# Minibinder mutations at the surface of an Umbelopsis F-box domain-containing protein

Target, an F-box domain-containing protein from Umbelopsis: MTNSLQLSNIPLELICLVLQQMSIEDLVRIERTNRHIQSLVLYEIEKRIQHWSEGSSSGDEQLKWRMLVHLSEQEARPYKFDPITKQVTCEVPMKPIEIRLCWDHRREVHCQLLQRQNNPSSSAVKSINDGFTFTLEPTTPVGKTTECHTKGKRCEIDAAVRKEQECGETTYALQVTELRVPLELLASS

Starting minibinder: HGPSSSEDARAFVQVIDQQKVNYPPDRRRRLLRALERLAEAVPEMGSEYFDLYRYLKSLIRKIEAAQ

This is the structural model for those sequences.
């Protein structure tokens, strides 16, 4: 009988202790390279995102998406992770914004992942990816999901666009509520 | 003809090695302790784990040097 090296033979407690100290970007990279510990990595990612949503500090950087909604900058905050679909769900705490001219010709929401640097001498944020863009319909009911694809991966946004008539002028009310992205977008490539 | 177990161990350690310089000092200390516990357990599992042990010790030394 021959013994072979496999990471799965190592006490899982010890592997988990290492994973707990790793950055989210490194966890995403390991998840793709080793099937024996993949479930442990996905579990750690789920726990970490849960702790962010509960407001507790786990001593780790919180990831945030910057979104350009027309001319307004908004924030998307991860709050849920599904380890089966590997989908990260983010909330967007924005109020509806008023859009006047050019909406019918310019219906884009640009999303870019930003991460606060854990440099003691700086509070700067870093963009992890080039971003991706959703194109919305001129009017969109509440709860409508819109999708786009980037690098072969599907991203989703829940947004509503309501046409309004006020004082003889047409305006639009736009609100984004959720963003859903694949786990792979949490690490720079 | 699948990937060798040594390759899997090397890949695991290499991901950590590539990024540890960017970790805050407190996280580096906690990571160091976790790696030391793992490295202590590995030789007890058999001689086929020697490459993993060597990779872990090398990584530990690099983290210690970075302080």
């Amino acid at each position: 009988m021959t013994n072979s090296l496999q990471l799965s033979n190592i006490p899982l407690e010890l592997i988990c202790l290492v994973l707990q100290q790793m950055s989210i970007e490194d966890l995403v990279r390991i998840e793709r390279t080793n099937r024996h510990i993949q479930s442990l990595v996905l579990y750690e990612i789920e726990k970490r995102i849960q702790h962010w949503s509960e407001g507790s500090s786990s001593g780790d950087e919180q990831l945030k998406w910057r979104m350009l909604v027309h001319l307004s900058e908004q924030e998307a905050r991860p709050y849920k992770f599904d380890p089966i679909t590997k989908q990260v769900t983010c909330e967007v705490p924005m109020k509806p914004i008023e859009i006047r001219l050019c909406w019918d010709h310019r219906r884009e929401v640009h999303c870019q992942l930003l991460q606060r640097q854990n440099n003691p001498s700086s509070s700067a944020v870093k963009s992890i990816n080039d971003g991706f863009t959703f194109t919305l319909e001129p009017t969109t009911p509440v709860g409508k999901t819109t999708e786009c694809h980037t690098k072969g991966k599907r991203c989703e946004i829940d947004a509503a666009v309501r046409k309004e008539q006020e004082c003889g002028e047409t305006t639009y009310a736009l609100q984004v509520t959720e963003l859903r992205v694949p786990l792979e977008l949490l690490a720079s490539s | 003809h699948g990937p060798s177990s040594s390759e899997d161990a090397r890949a695991f350690v290499q991901v950590i090695d590539q990024q540890k310089v960017n970790y805050p000092p407190d996280r580096r200390r906690r990571l160091l302790r976790a790696l030391e516990r793992l490295a202590e357990a590995v030789p007890e599992m058999g001689s086929e784990y020697f490459d993993l042990y060597r990779y872990l010790k090398s990584l530990i030394r690099k983290i210690e040097a970075a302080q």

All structures here are predicted, and every outcome comes from scoring their interfaces rather than from measurement.

## Contacts along the binder helices

Trial 1 introduces D8P, L31V and L52M into the starting design, and the modelled interaction gets much weaker. Binder L31, in helix 2, originally rests against target Q21, while D8 in helix 1 and L52 in helix 3 only graze the target. The variant has no reliable docking position. Proline may disturb helix 1 and valine may fall short of target Q21, but the effects cannot be separated.

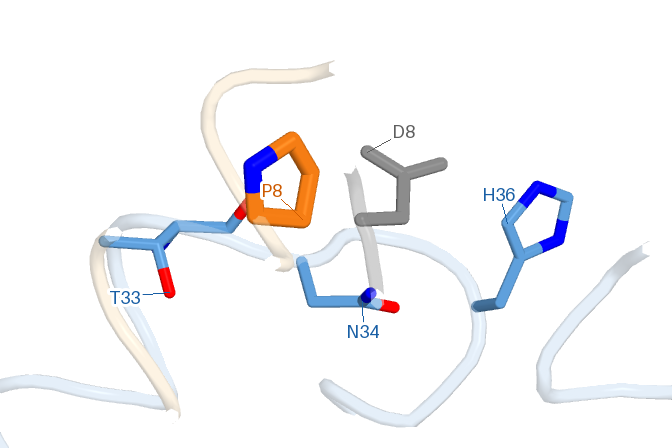
D8P on the earlier pose near target T33, N34 and H36, with the old side chain gray, the new one orange and target residues blue. Here and below, any dashes link polar atoms that lie close in one sampled model; the text follows the consensus of the predictions, so the two can differ.

In trial 2, the variant with Y23K, R37F and E48M is predicted to bind far more weakly, and its placement is uncertain. Binder Y23, in a loop, lies against target M22 and S23 and hydrogen-bonds to target D26 and the S23 backbone. Lysine lacks the ring and hydroxyl that plausibly support this arrangement. The other mutations alter side chains that meet target L14 and L17 (binder R37) and target N3 (binder E48).

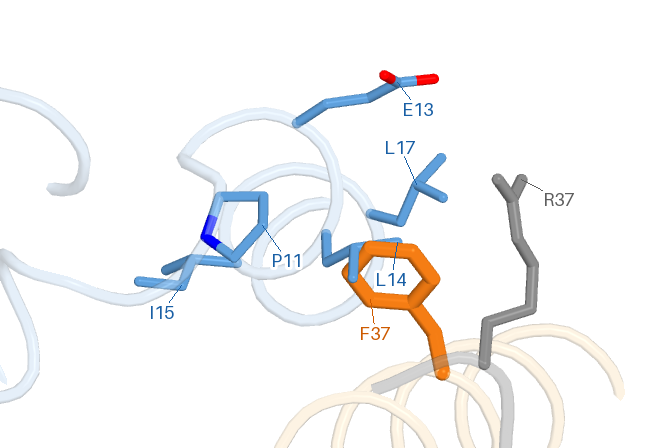
R37F laid onto the earlier pose beside target L14 and L17.

Trial 3 combines F12L, Y23E and L31M and is markedly inferior by the score. No dependable complex emerges. Binder F12 in helix 1 normally sits against target L7, I30 and I37, a nonpolar patch that leucine may fill less completely. Glutamate at position 23 could put a negative charge next to target D26, and L31M changes the contact with target Q21.

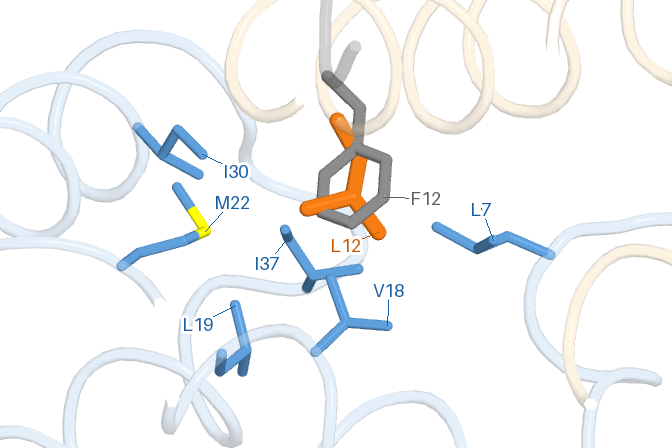
F12L among target L7, I30 and I37.

With V15I, L35F and M45E in trial 4, the modelled interaction weakens sharply and the pose becomes unreliable. Binder V15 originally contacts target D26 and I30, L35 contacts target V18, and M45 contacts target N9 and I10. Larger side chains could crowd the first two sites, while glutamate brings charge to a partly nonpolar one.

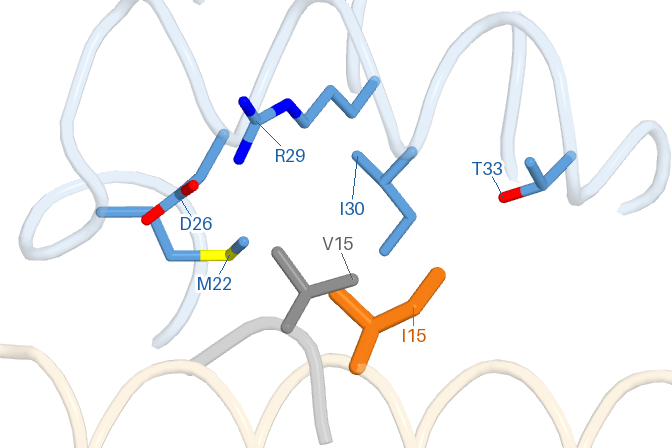
V15I near target D26 and I30.

## Helix 2, helix 3 and the loops

Trial 5 makes L35F, L38F and Y49K, giving much weaker predicted binding. In the starting design, binder L35 and L38 lie against V18 and L14 of a target helix, and Y49 in helix 3 touches target L5 and hydrogen-bonds to target N9. The variant cannot be placed with confidence. L35F is shared with trial 4, which raises suspicion without isolating it.

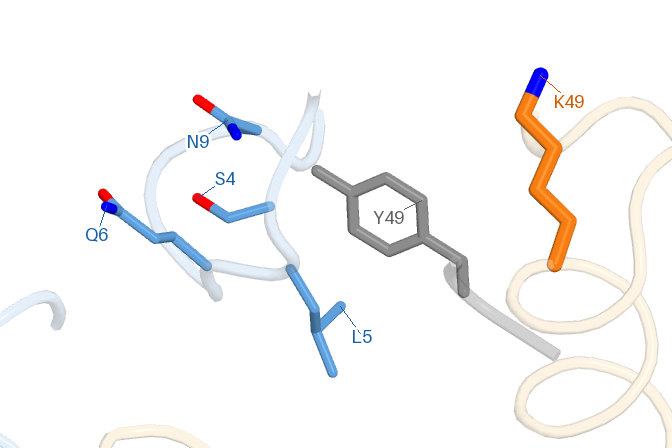
Y49K superposed on the earlier pose near target L5 and N9.

Y23F, P24L and Y49H, in trial 6, yield a variant far inferior by the score and without a trustworthy pose. Phenylalanine keeps the ring at binder position 23 but cannot make the hydroxyl's hydrogen bonds. Binder P24 has no persistent target contact, though it may shape the loop, and the shorter histidine at position 49 may not reach target N9.

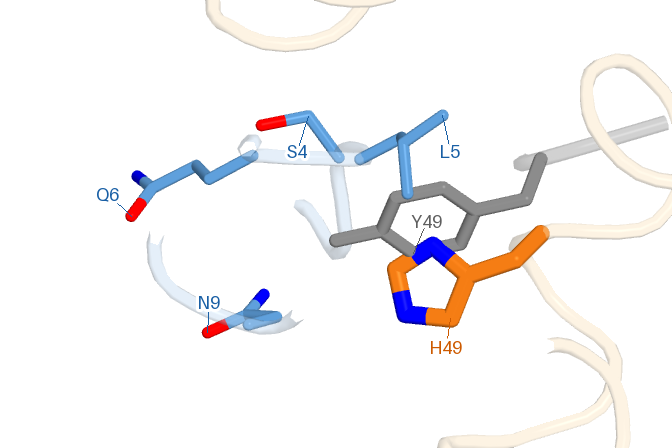
Y49H beside target L5, Q6 and N9.

## Helices 1 and 2

Trial 7 brings together D8G, I16K and A34M, and the design is predicted to bind much more weakly. Binder I16 originally meets target M22, and the small A34 fits against target L17 and V18. Charge at the first site or bulk at the second could explain the lack of a settled pose, as could glycine loosening helix 1.

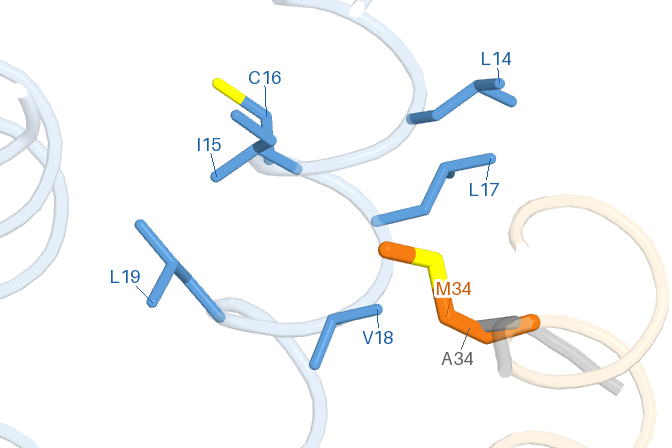
A34M laid onto the earlier pose near target L17 and V18.

After R30L, L31E and R37Q in trial 8, the modelled interaction is far weaker, with no convincing binding mode. Binder R30 and L31 both lie against target Q21, and R30 also hydrogen-bonds to it. Leucine cannot supply that bond, while glutamate makes position 31 charged. R37Q shortens the side chain that runs along target L14 and L17.

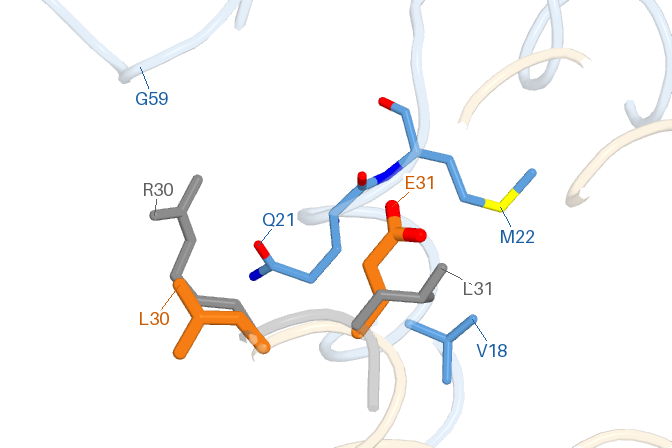
L31E and R30L on the earlier pose around target V18, Q21 and M22.

Trial 9 tests S5W, Y23T and A41Q and is greatly inferior by the score, leaving the complex ill defined. Threonine retains a hydroxyl but is probably too short to reach target S23 and D26 as tyrosine does. The other mutations add bulk where binder S5 touches target L5 and A41 skims target L14.

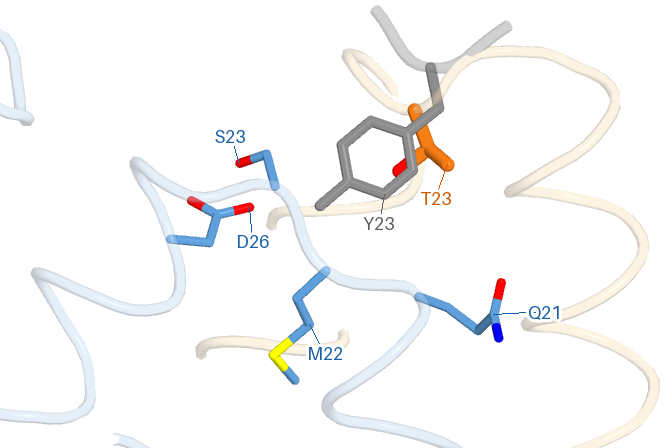
Y23T next to target M22, S23 and D26.

The trial 10 mutations, D8S, Q19W and R37K, give a design expected to bind far more weakly. Its position on the target is unresolved. Binder Q19 originally rests on target D26, where tryptophan may be too bulky. Binder D8 has only glancing contacts, and lysine preserves the charge of R37, so those changes offer no obvious explanation.

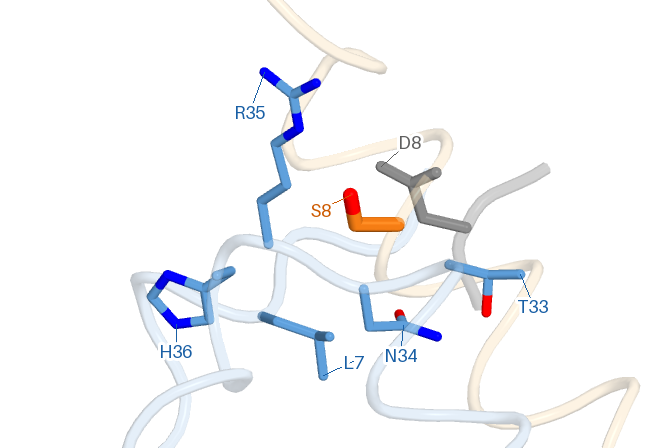
D8S near target L7, N34 and H36.

## The binder's N-terminal end and nonpolar face

In trial 11, S4P, A9L and E44A make the modelled interaction stronger. Binder S4 has no lasting contact, whereas P4 settles against target L12. Binder A9 only brushes target L5 and L7, whereas L9 meets target I15. Position 44 makes no stable contact before or after.

The pose shifts, so that binder F12 gains target I15 and L19, while M45 leaves target N9 and I10. Broader nonpolar packing around the binder's N-terminal end plausibly accounts for the gain, although no single mutation can be credited. All three are carried forward in the best design so far.

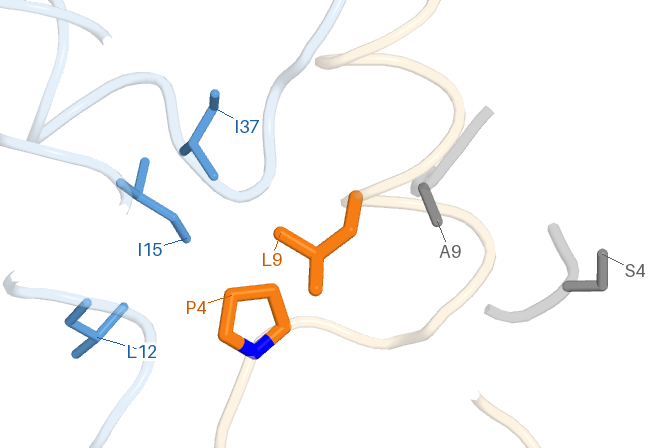
S4P and A9L near target L12 and I15, with the old binder laid onto the new pose.

Trial 12 adds V15R, I16F and L35Y, and the result is predicted to bind much more weakly than the best design so far. These binder positions previously contact target I30, M22 and V18, respectively. Each mutation puts a larger side chain against a nonpolar partner, so crowding may be why no credible pose is found.

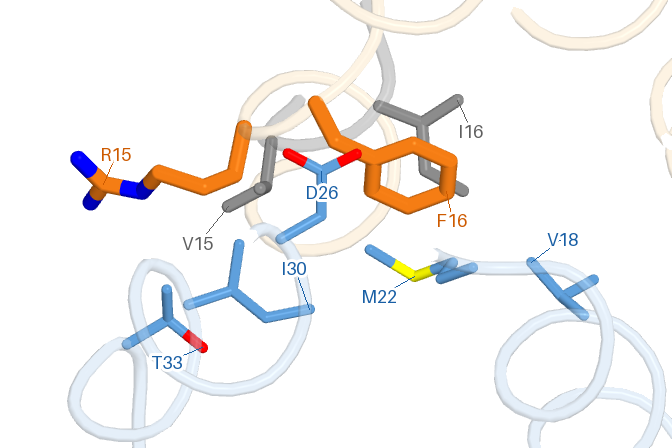
V15R and I16F near target M22, D26 and I30.

Q19M, L35S and M45V make the trial 13 variant far inferior by the score. The pose moves: binder M19 adds target M22 to the existing D26 contact, I16 loses target M22, and V45 meets target L7 and I10 in place of P11. Serine at position 35 scarcely reaches target V18, which leucine covers. That loss of nonpolar packing is a plausible cause, though the rearrangement may also matter.

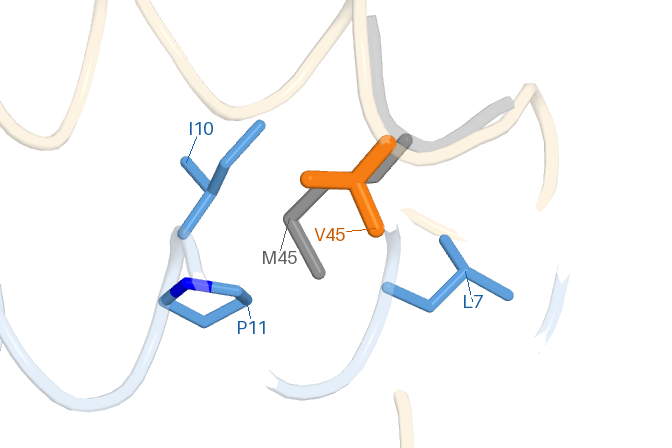
M45V beside target L7, I10 and P11.

Trial 14 introduces A11L, R37E and L38F, and the modelled interaction is essentially unchanged. Binder F38 spreads from target L14 to P11 and I15, and A41 gains target P11. However, binder P4 and L9 lose target L12 and I15, and E37 only grazes target L14, against which arginine packs. Position 11 stays marginal at target N34.

Gains and losses may cancel, and the trial 11 design is retained. L38F is tolerated in this setting, so it need not be the cause of the decline in trial 5.

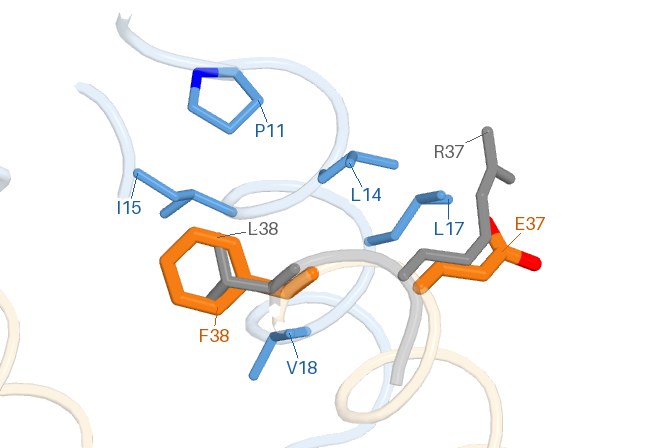
L38F and R37E along target P11, L14, I15 and L17.

## The surface around target Q21, M22 and D26

With Q19M, N22R and L31F, the trial 15 variant is predicted to bind more tightly. Binder F31 reaches target V18, Q21 and M22, where leucine meets only Q21. Binder M19 keeps target D26 and adds M22, while position 22 still has no regular contact. Binder I16 loses target M22, and the D8 backbone loses a hydrogen bond to target N34.

Fuller nonpolar coverage of target V18 and M22 probably outweighs these losses. Q19M also appears in the much inferior trial 13 variant, so it does not ensure a gain. All three mutations are kept in the best design so far.

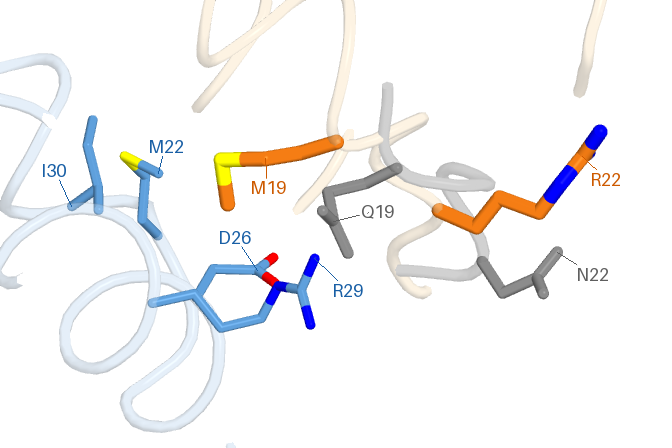
Q19M and N22R near target M22, D26 and R29.

Trial 16 applies D8V, R27Y and L35I, and the modelled interaction becomes much weaker, with no well-supported pose. In the best design so far, binder R27 forms salt bridges with target D60 and E61 and hydrogen-bonds to the backbone of target Q21 and M22. Tyrosine cannot provide that charge pairing. Valine also lacks the group with which binder D8 hydrogen-bonds to target H36, and isoleucine reshapes the contact with target V18.

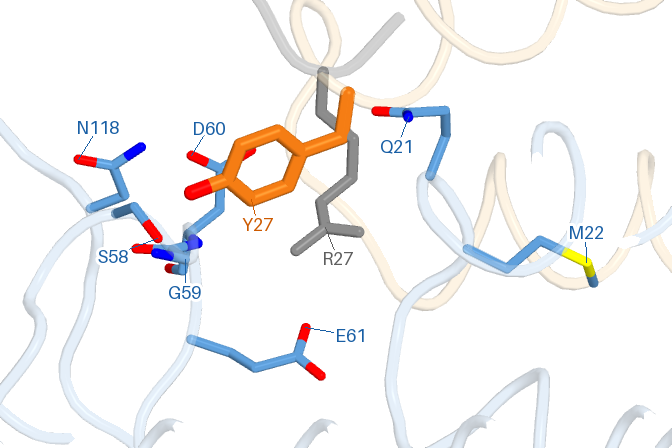
R27Y on the earlier pose near target Q21, M22, D60 and E61.

Y23S, R37K and L38Y in trial 17 lead to far weaker predicted binding and an uncertain pose. Serine probably cannot reproduce the packing and hydrogen bonds of binder Y23 around target M22, S23 and D26. Binder R37 and L38 both contact target L14, where the added hydroxyl of Y38 could be hard to accommodate.

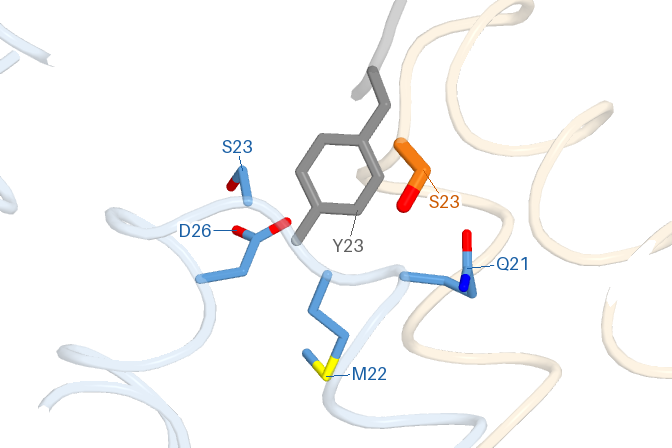
Y23S beside target M22, S23 and D26.

## The resulting interface

The best design overall comes from trial 15 and carries S4P, A9L, Q19M, N22R, L31F and E44A. It is superior to the starting design by the score, and its interface is predicted with confidence.

Final sequence: HGPPSSEDLRAFVQVIDQMKVRYPPDRRRRFLRALERLAEAVPAMGSEYFDLYRYLKSLIRKIEAAQ

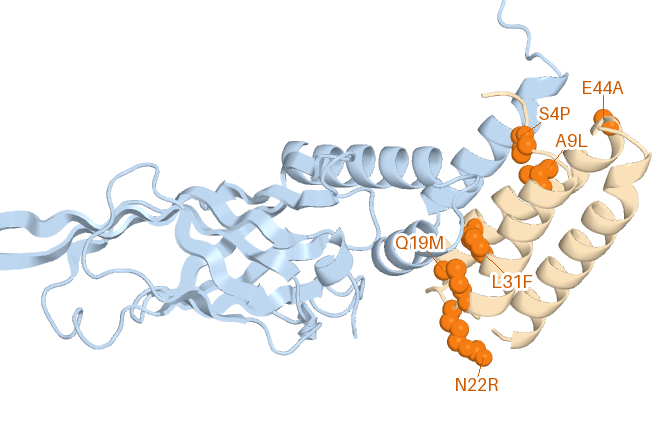
The final complex, with the target pale blue, the binder pale orange and side chains that differ from the start as orange spheres.

## What this target wants from a binder

The predictions favor broad nonpolar coverage of the target's helices. Binder P4 covers target P11 and L12, L9 meets target I15, and the F12 ring spans target I15, V18, L19, I30 and I37. Methionine at position 19 and phenylalanine at 31 share target M22. Modest side chains appear to suit binder V15 against target I30 and A34 against target L17 and V18. Leucine suits position 35 at target V18, while leucine or phenylalanine can serve at 38 against target L14.

The favored polar contacts come from binder Y23 at target S23 and D26, R27 at target D60 and E61, R30 at target Q21, and D8 at target H36.

The predictions argue against replacing binder Y23 or L35, since every variant that does so is much inferior. They also caution against bulk at positions 15, 16 and 34, replacing D8, and losing the positive charge at 27. Because every trial changes several residues together, these preferences remain inferences about individual positions.